The target is ubiquinone biosynthesis O-methyltransferase from Escherichia coli.

Target sequence: MNAEKSPVNHNVDHEEIAKFEAVASRWWDLEGEFKPLHRINPLRLGYIAERAGGLFGKKVLDVGCGGGILAESMAREGATVTGLDMGFEPLQVAKLHALESGIQVDYVQETVEEHAAKHAGQYDVVTCMEMLEHVPDPQSVVRACAQLVKPGGDVFFSTLNRNGKSWLMAVVGAEYILRMVPKGTHDVKKFIKPAELLGWVDQTSLKERHITGLHYNPITNTFKLGPGVDVNYMLHTQNK

Starting binder sequence: SMTLEEQIIEISENLEELYEEYGGDDKEPRKEILSLLYRLMILADENGFEKAYEVAKRIYDRIR

All structures and outcomes here are computed predictions, untested by experiment.

Q: The first round changes Glu32 to Ile, Ser35 to Trp and Tyr38 to Thr in the binder's helix 2. Glu32 pairs with target Arg26 but lies near the like-charged Glu89, Ser35 touches target Phe20, and Tyr38 meets target Asp13 and Ile17. What happens?

A: Computed binding goes down, and the starting design remains the current lead. The variant cannot be placed reliably, so the cause is unclear.

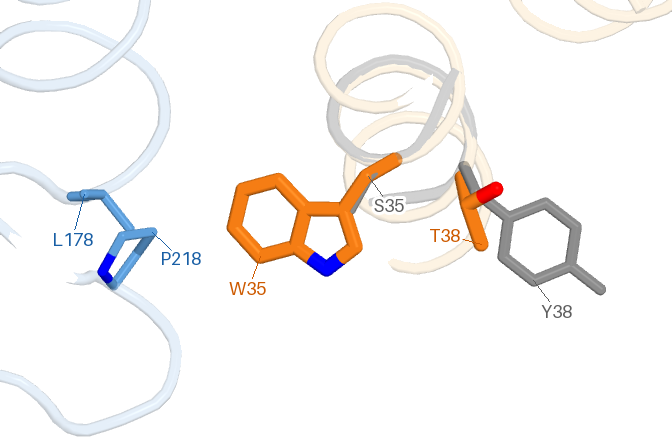
Tyr38 to Thr and Ser35 to Trp are overlaid near target Leu178 and Pro218, with old side chains gray, new ones orange and target residues blue. The close-ups each come from a single predicted structure, whose polar contacts are dashed; some don't hold up in repeat predictions, and the text doesn't count them.

Q: Binder Ile11, in helix 1, touches target Lys95, and Leu34 touches target Phe20. How do Ile11 to Leu and Leu34 to Phe fare?

A: The pair is predicted to be damaging and is dropped. No dependable pose emerges to explain why.

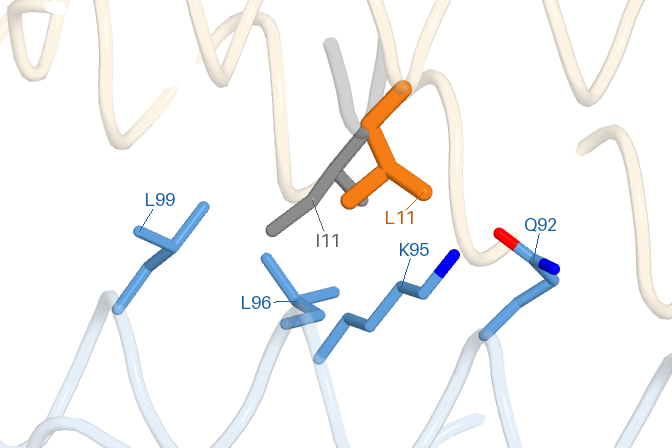
Ile11 to Leu is shown with target Gln92, Lys95, Leu96 and Leu99.

Q: Leu4, in helix 1, rests against target Leu99, while Pro29, in helix 2, has no steady partner. What follows from Leu4 to Arg and Pro29 to Lys?

A: A large predicted gain makes this the current lead. Arg4 still touches Leu99, and Lys29 forms a salt bridge with target Glu89, despite lying near target Arg26. The binder shifts, pairing its Glu10 with target Lys95. These complementary charges probably help, though neither substitution is tested alone.

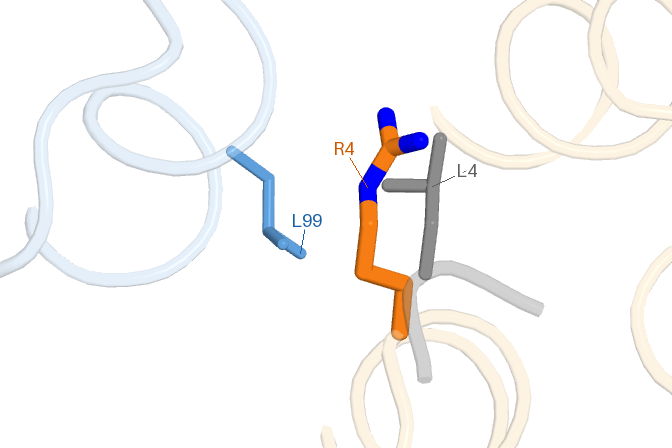
Leu4 to Arg is shown beside target Leu99.

Q: Binder Gln7 touches target Leu99, and Leu18 and Lys29 both meet target Glu89. What about Gln7 to Met, Leu18 to Ala and Lys29 to Leu?

A: The variant is predicted to bind far more weakly and is discarded. Its pose is uncertain, but removing the positive charge beside Glu89 plausibly contributes.

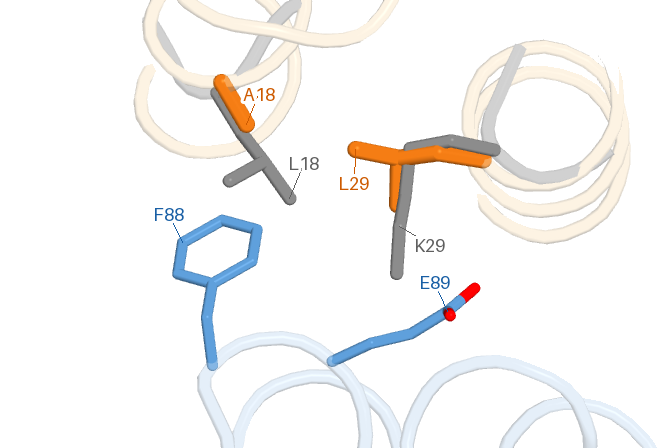
Leu18 to Ala and Lys29 to Leu appear with target Phe88 and Glu89.

Q: Leu18 touches target Glu89, while Tyr53, in helix 3, lacks a regular contact. What do Leu18 to Asn and Tyr53 to Trp bring?

A: They bring a predicted loss and are not kept. Asn18 meets target Phe88 and Trp53 reaches target Ser6, but the shifted binder loses the Glu10 bridge and Lys29's close fit against Glu89, probably a poor exchange.

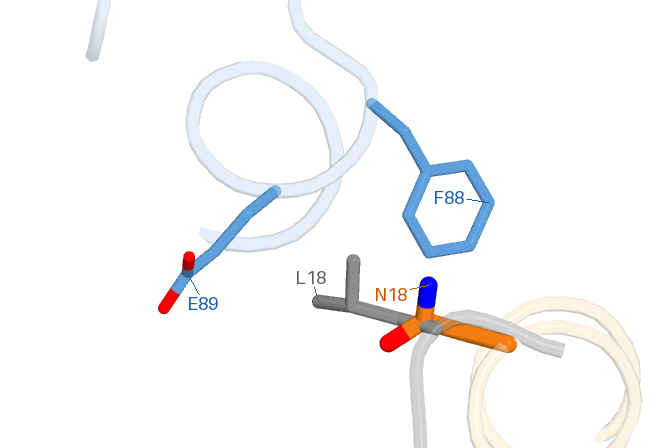
Leu18 to Asn is shown with target Phe88 and Glu89.

Q: Binder Arg4, Tyr38 and Asp45 touch target Leu99, Phe20 and Pro7, respectively. How do Arg4 to Leu, Tyr38 to Arg and Asp45 to Lys fare?

A: Computed binding goes down, so the current lead stands. Leu4 still meets Leu99, but Arg38 and Lys45 find no lasting partners. Another shift disrupts the same Glu10 and Lys29 contacts, which may explain the decline.

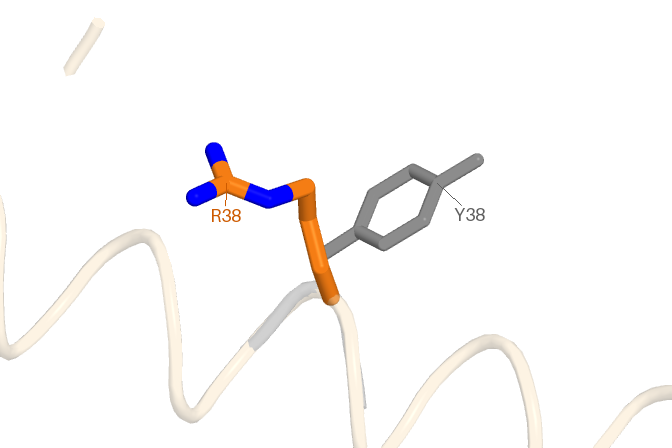
Tyr38 to Arg is shown with no target residue close enough to draw.

Q: Ile11 touches target Lys95, while the binder's loop residue Asp26 and helix 3 residue Glu50 have no steady contacts. What comes of Ile11 to Val, Asp26 to Asn and Glu50 to Asp?

A: A slight predicted gain carries all three forward. The pose shifts, yet Val11 keeps Lys95 and the others remain unengaged, so the contacts offer no clear explanation.

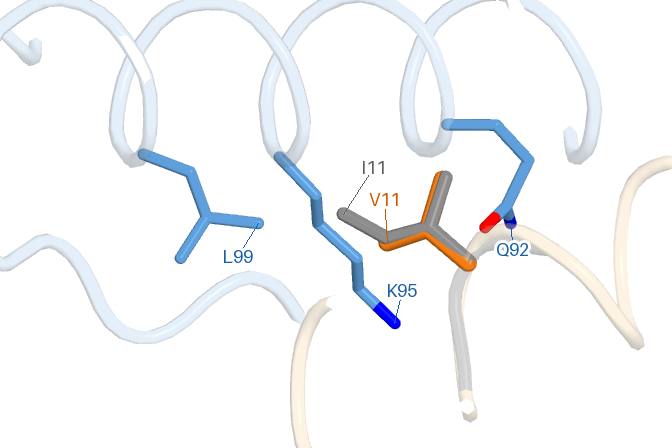
Ile11 to Val appears with target Gln92, Lys95 and Leu99.

Q: Binder Glu17 grazes target Phe88, loop residue Gly24 has no partner, and Glu32 lies near target Glu89. What about Glu17 to Arg, Gly24 to Lys and Glu32 to Phe?

A: This design is predicted to bind more tightly and becomes the current lead. In an adjusted pose, Arg17 leans on Phe88, Lys24 stays free, and Phe32 lies against target Ser25, Glu89 and Val93. Replacing charge repulsion with aromatic packing is a likely contributor.

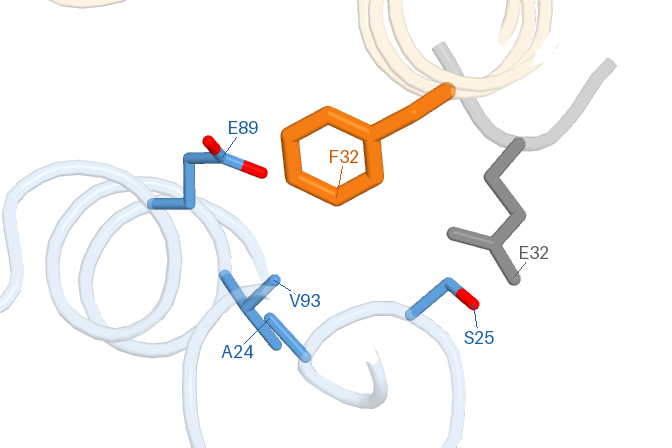
Glu32 to Phe is shown with target Ala24, Ser25, Glu89 and Val93.

Q: Gln7 touches target Leu99 and hydrogen-bonds to target Gln104, and Leu18 meets target Phe88 and Glu89. What follows from Gln7 to Glu and Leu18 to His?

A: The pair is predicted to be tolerated, with little change, and is not adopted. His18 adds a hydrogen bond to Glu89 and Lys29 a bridge to target Glu21, but the Gln104 bond and Glu10 bridge disappear. Gains and losses may cancel.

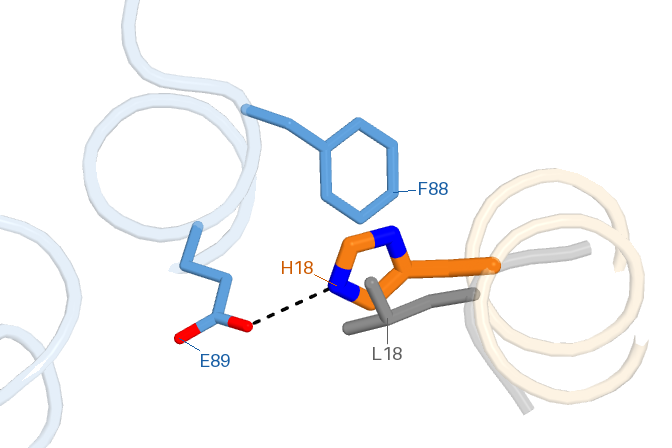
Leu18 to His appears beside target Phe88 and Glu89.

Q: Val11 touches target Lys95, and Arg17 touches target Phe88. How do Val11 to Tyr and Arg17 to Trp fare?

A: Computed binding falls sharply, and both are dropped. No trustworthy pose results; the bulky rings may crowd helix 1 against the target.

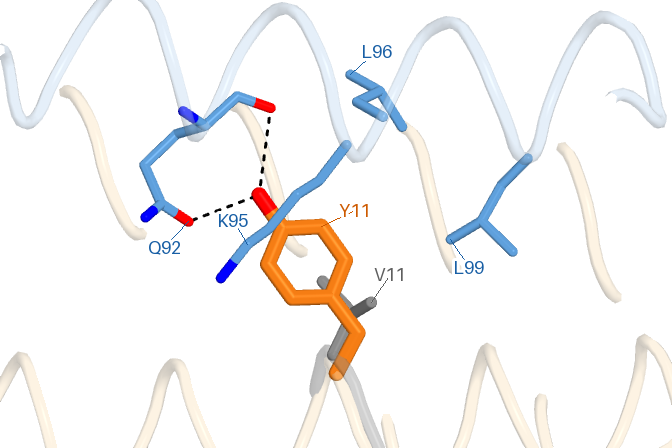
Val11 to Tyr is shown with target Gln92, Lys95, Leu96 and Leu99.

Q: Arg4 touches target Leu99 and now hydrogen-bonds to its backbone, while Leu36 sits against target Gln92, Val93 and Leu96. What do Arg4 to Ile and Leu36 to Ile do?

A: They are predicted to be very damaging and are discarded. Ile4 only grazes Leu99, Ile36 loses Val93, and the shifted binder gives up the Glu10 bridge. Isoleucine's side chain cannot hydrogen-bond, and its branching may fit position 36 poorly.

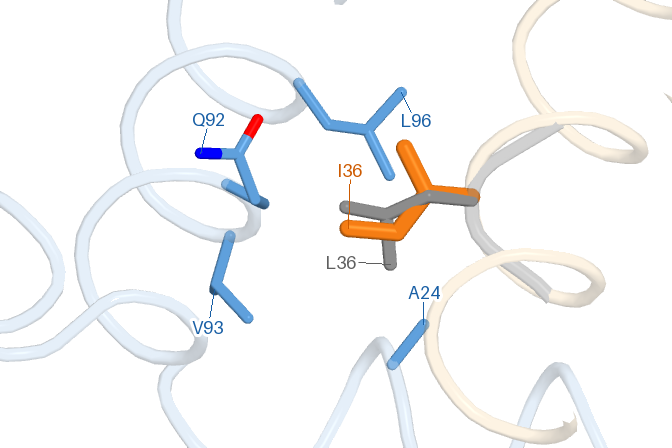
Leu36 to Ile appears with target Ala24, Gln92, Val93 and Leu96.

Q: Asn14 touches target Phe88 and hydrogen-bonds to target Gln92, Lys29 pairs with target Glu89, and Phe32 covers target Ser25, Glu89 and Val93. What about Asn14 to Leu, Lys29 to His and Phe32 to Lys?

A: A large predicted loss leaves the current lead in place. The new contacts are uncertain, but giving up a hydrogen bond, a salt bridge and an aromatic surface together is probably costly.

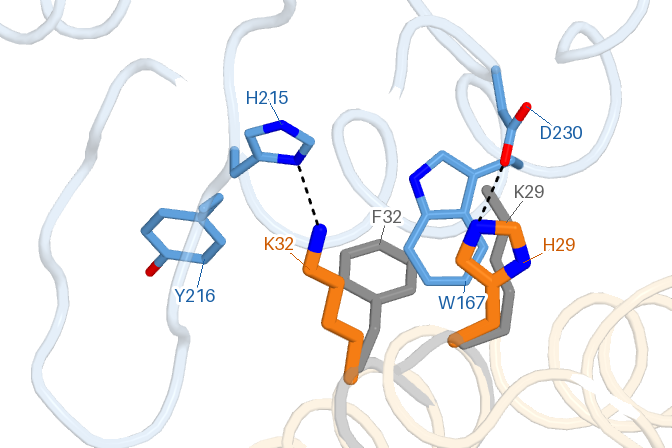
Phe32 to Lys and Lys29 to His are overlaid near target Trp167, His215, Tyr216 and Asp230.

Q: Val11 meets target Lys95, Asn14 meets target Phe88 and Gln92, and Phe32 covers the same patch. What comes of Val11 to Gln, Asn14 to Gln and Phe32 to Glu?

A: The variant is predicted to bind much more weakly and is set aside. Both glutamines hydrogen-bond to Gln92, but Glu32 sits beside target Glu89, the pose moves and the Glu10 bridge breaks. Repulsion and lost packing may outweigh the new bonds.

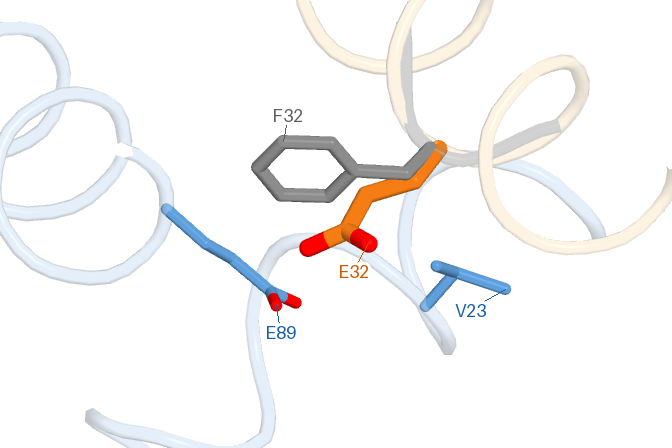
Phe32 to Glu is shown with target Val23 and Glu89.

Q: Asn14 hydrogen-bonds to target Gln92, and Leu36 touches target Gln92, Val93 and Leu96. How do Asn14 to Thr and Leu36 to Met fare?

A: Computed binding goes down steeply, and neither is kept. Both residues retain their neighbours, but Thr14 lacks the hydrogen bond, and binder Glu10, Leu15 and Arg17 lose contacts. Precise side-chain geometry seems to matter here.

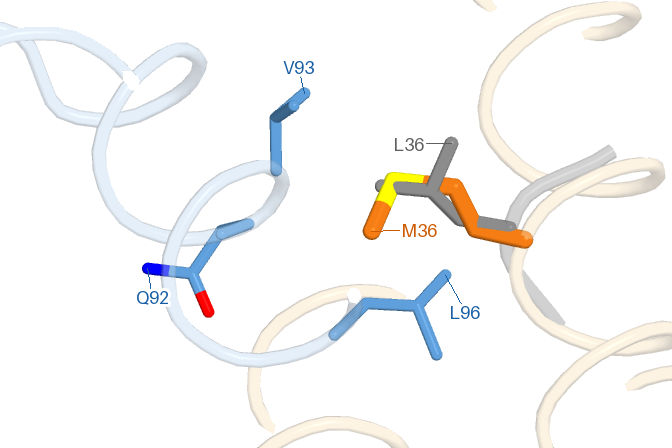
Leu36 to Met appears with target Gln92, Val93 and Leu96.

Q: Neither Tyr22, in helix 1, nor Ile63, in helix 3, consistently touches the target. What follows from Tyr22 to Lys and Ile63 to Val?

A: The pair is predicted to be advantageous and joins the current lead. Neither new residue engages the target, and Arg17 loses target Phe88, so the contacts do not explain the result.

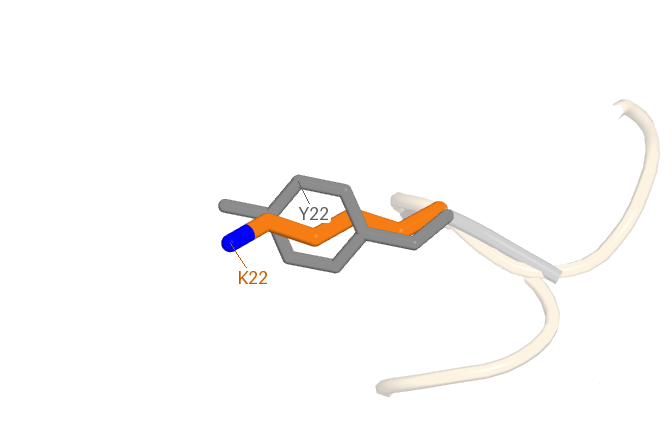
Tyr22 to Lys is shown with no target residue close enough to draw.

Q: Val11 touches target Lys95, and Phe32 now spans target Ala24, Ser25, Glu89 and Val93. What do Val11 to Gln and Phe32 to Ala bring?

A: The predicted loss is large, and both are dropped. The binder finds no reliable placement. Alanine may be too small for that patch, though Gln11 could share the blame.

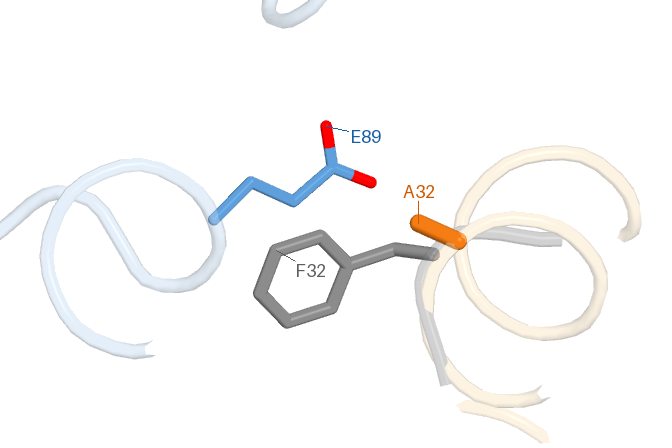
Phe32 to Ala is shown with target Glu89.

The best design comes from round 15 and is predicted to bind far more tightly than the start. It carries Arg4, Val11, Arg17, Lys22, Lys24, Asn26, Lys29, Phe32, Asp50 and Val63.

Final binder sequence: SMTREEQIIEVSENLERLYEEKGKDNKEKRKFILSLLYRLMILADENGFDKAYEVAKRIYDRVR

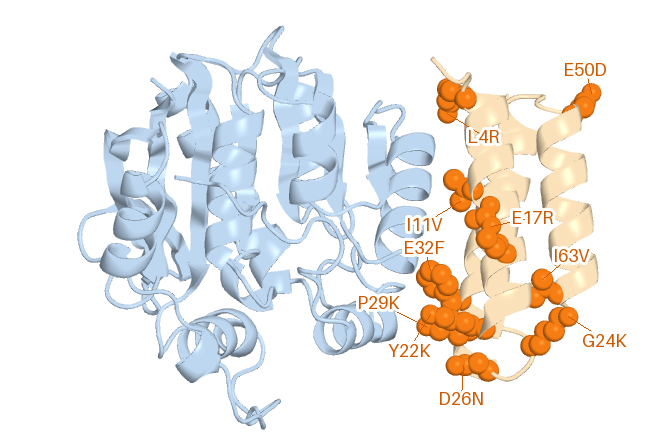
The final complex shows the target in pale blue and the binder in pale orange, with substituted side chains as orange spheres.

The predictions favor a binder whose first two helices cover the target helix running from Phe88 to Glu100. In the middle, they prefer a compact, branched valine at binder position 11, leucine at 36 and an aromatic ring at 32. Binder Ile8, Leu15, Leu18, Leu40 and Leu43 complete the nonpolar face.

Around that face they favor matched charges: binder Lys29, Glu10 and Arg39 pair with target Glu89, Lys95 and Glu100, respectively. Binder Arg4, Gln7 and Asn14 supply hydrogen bonds to the target's Leu99 backbone, Gln104 and Gln92.

They disfavor an acidic residue at 32 beside target Glu89, loss of the ring there or of the charge at 29, bulky or polar residues at 11, and even conservative replacements at 14 and 36. Because every round combines substitutions, each of these preferences remains an inference.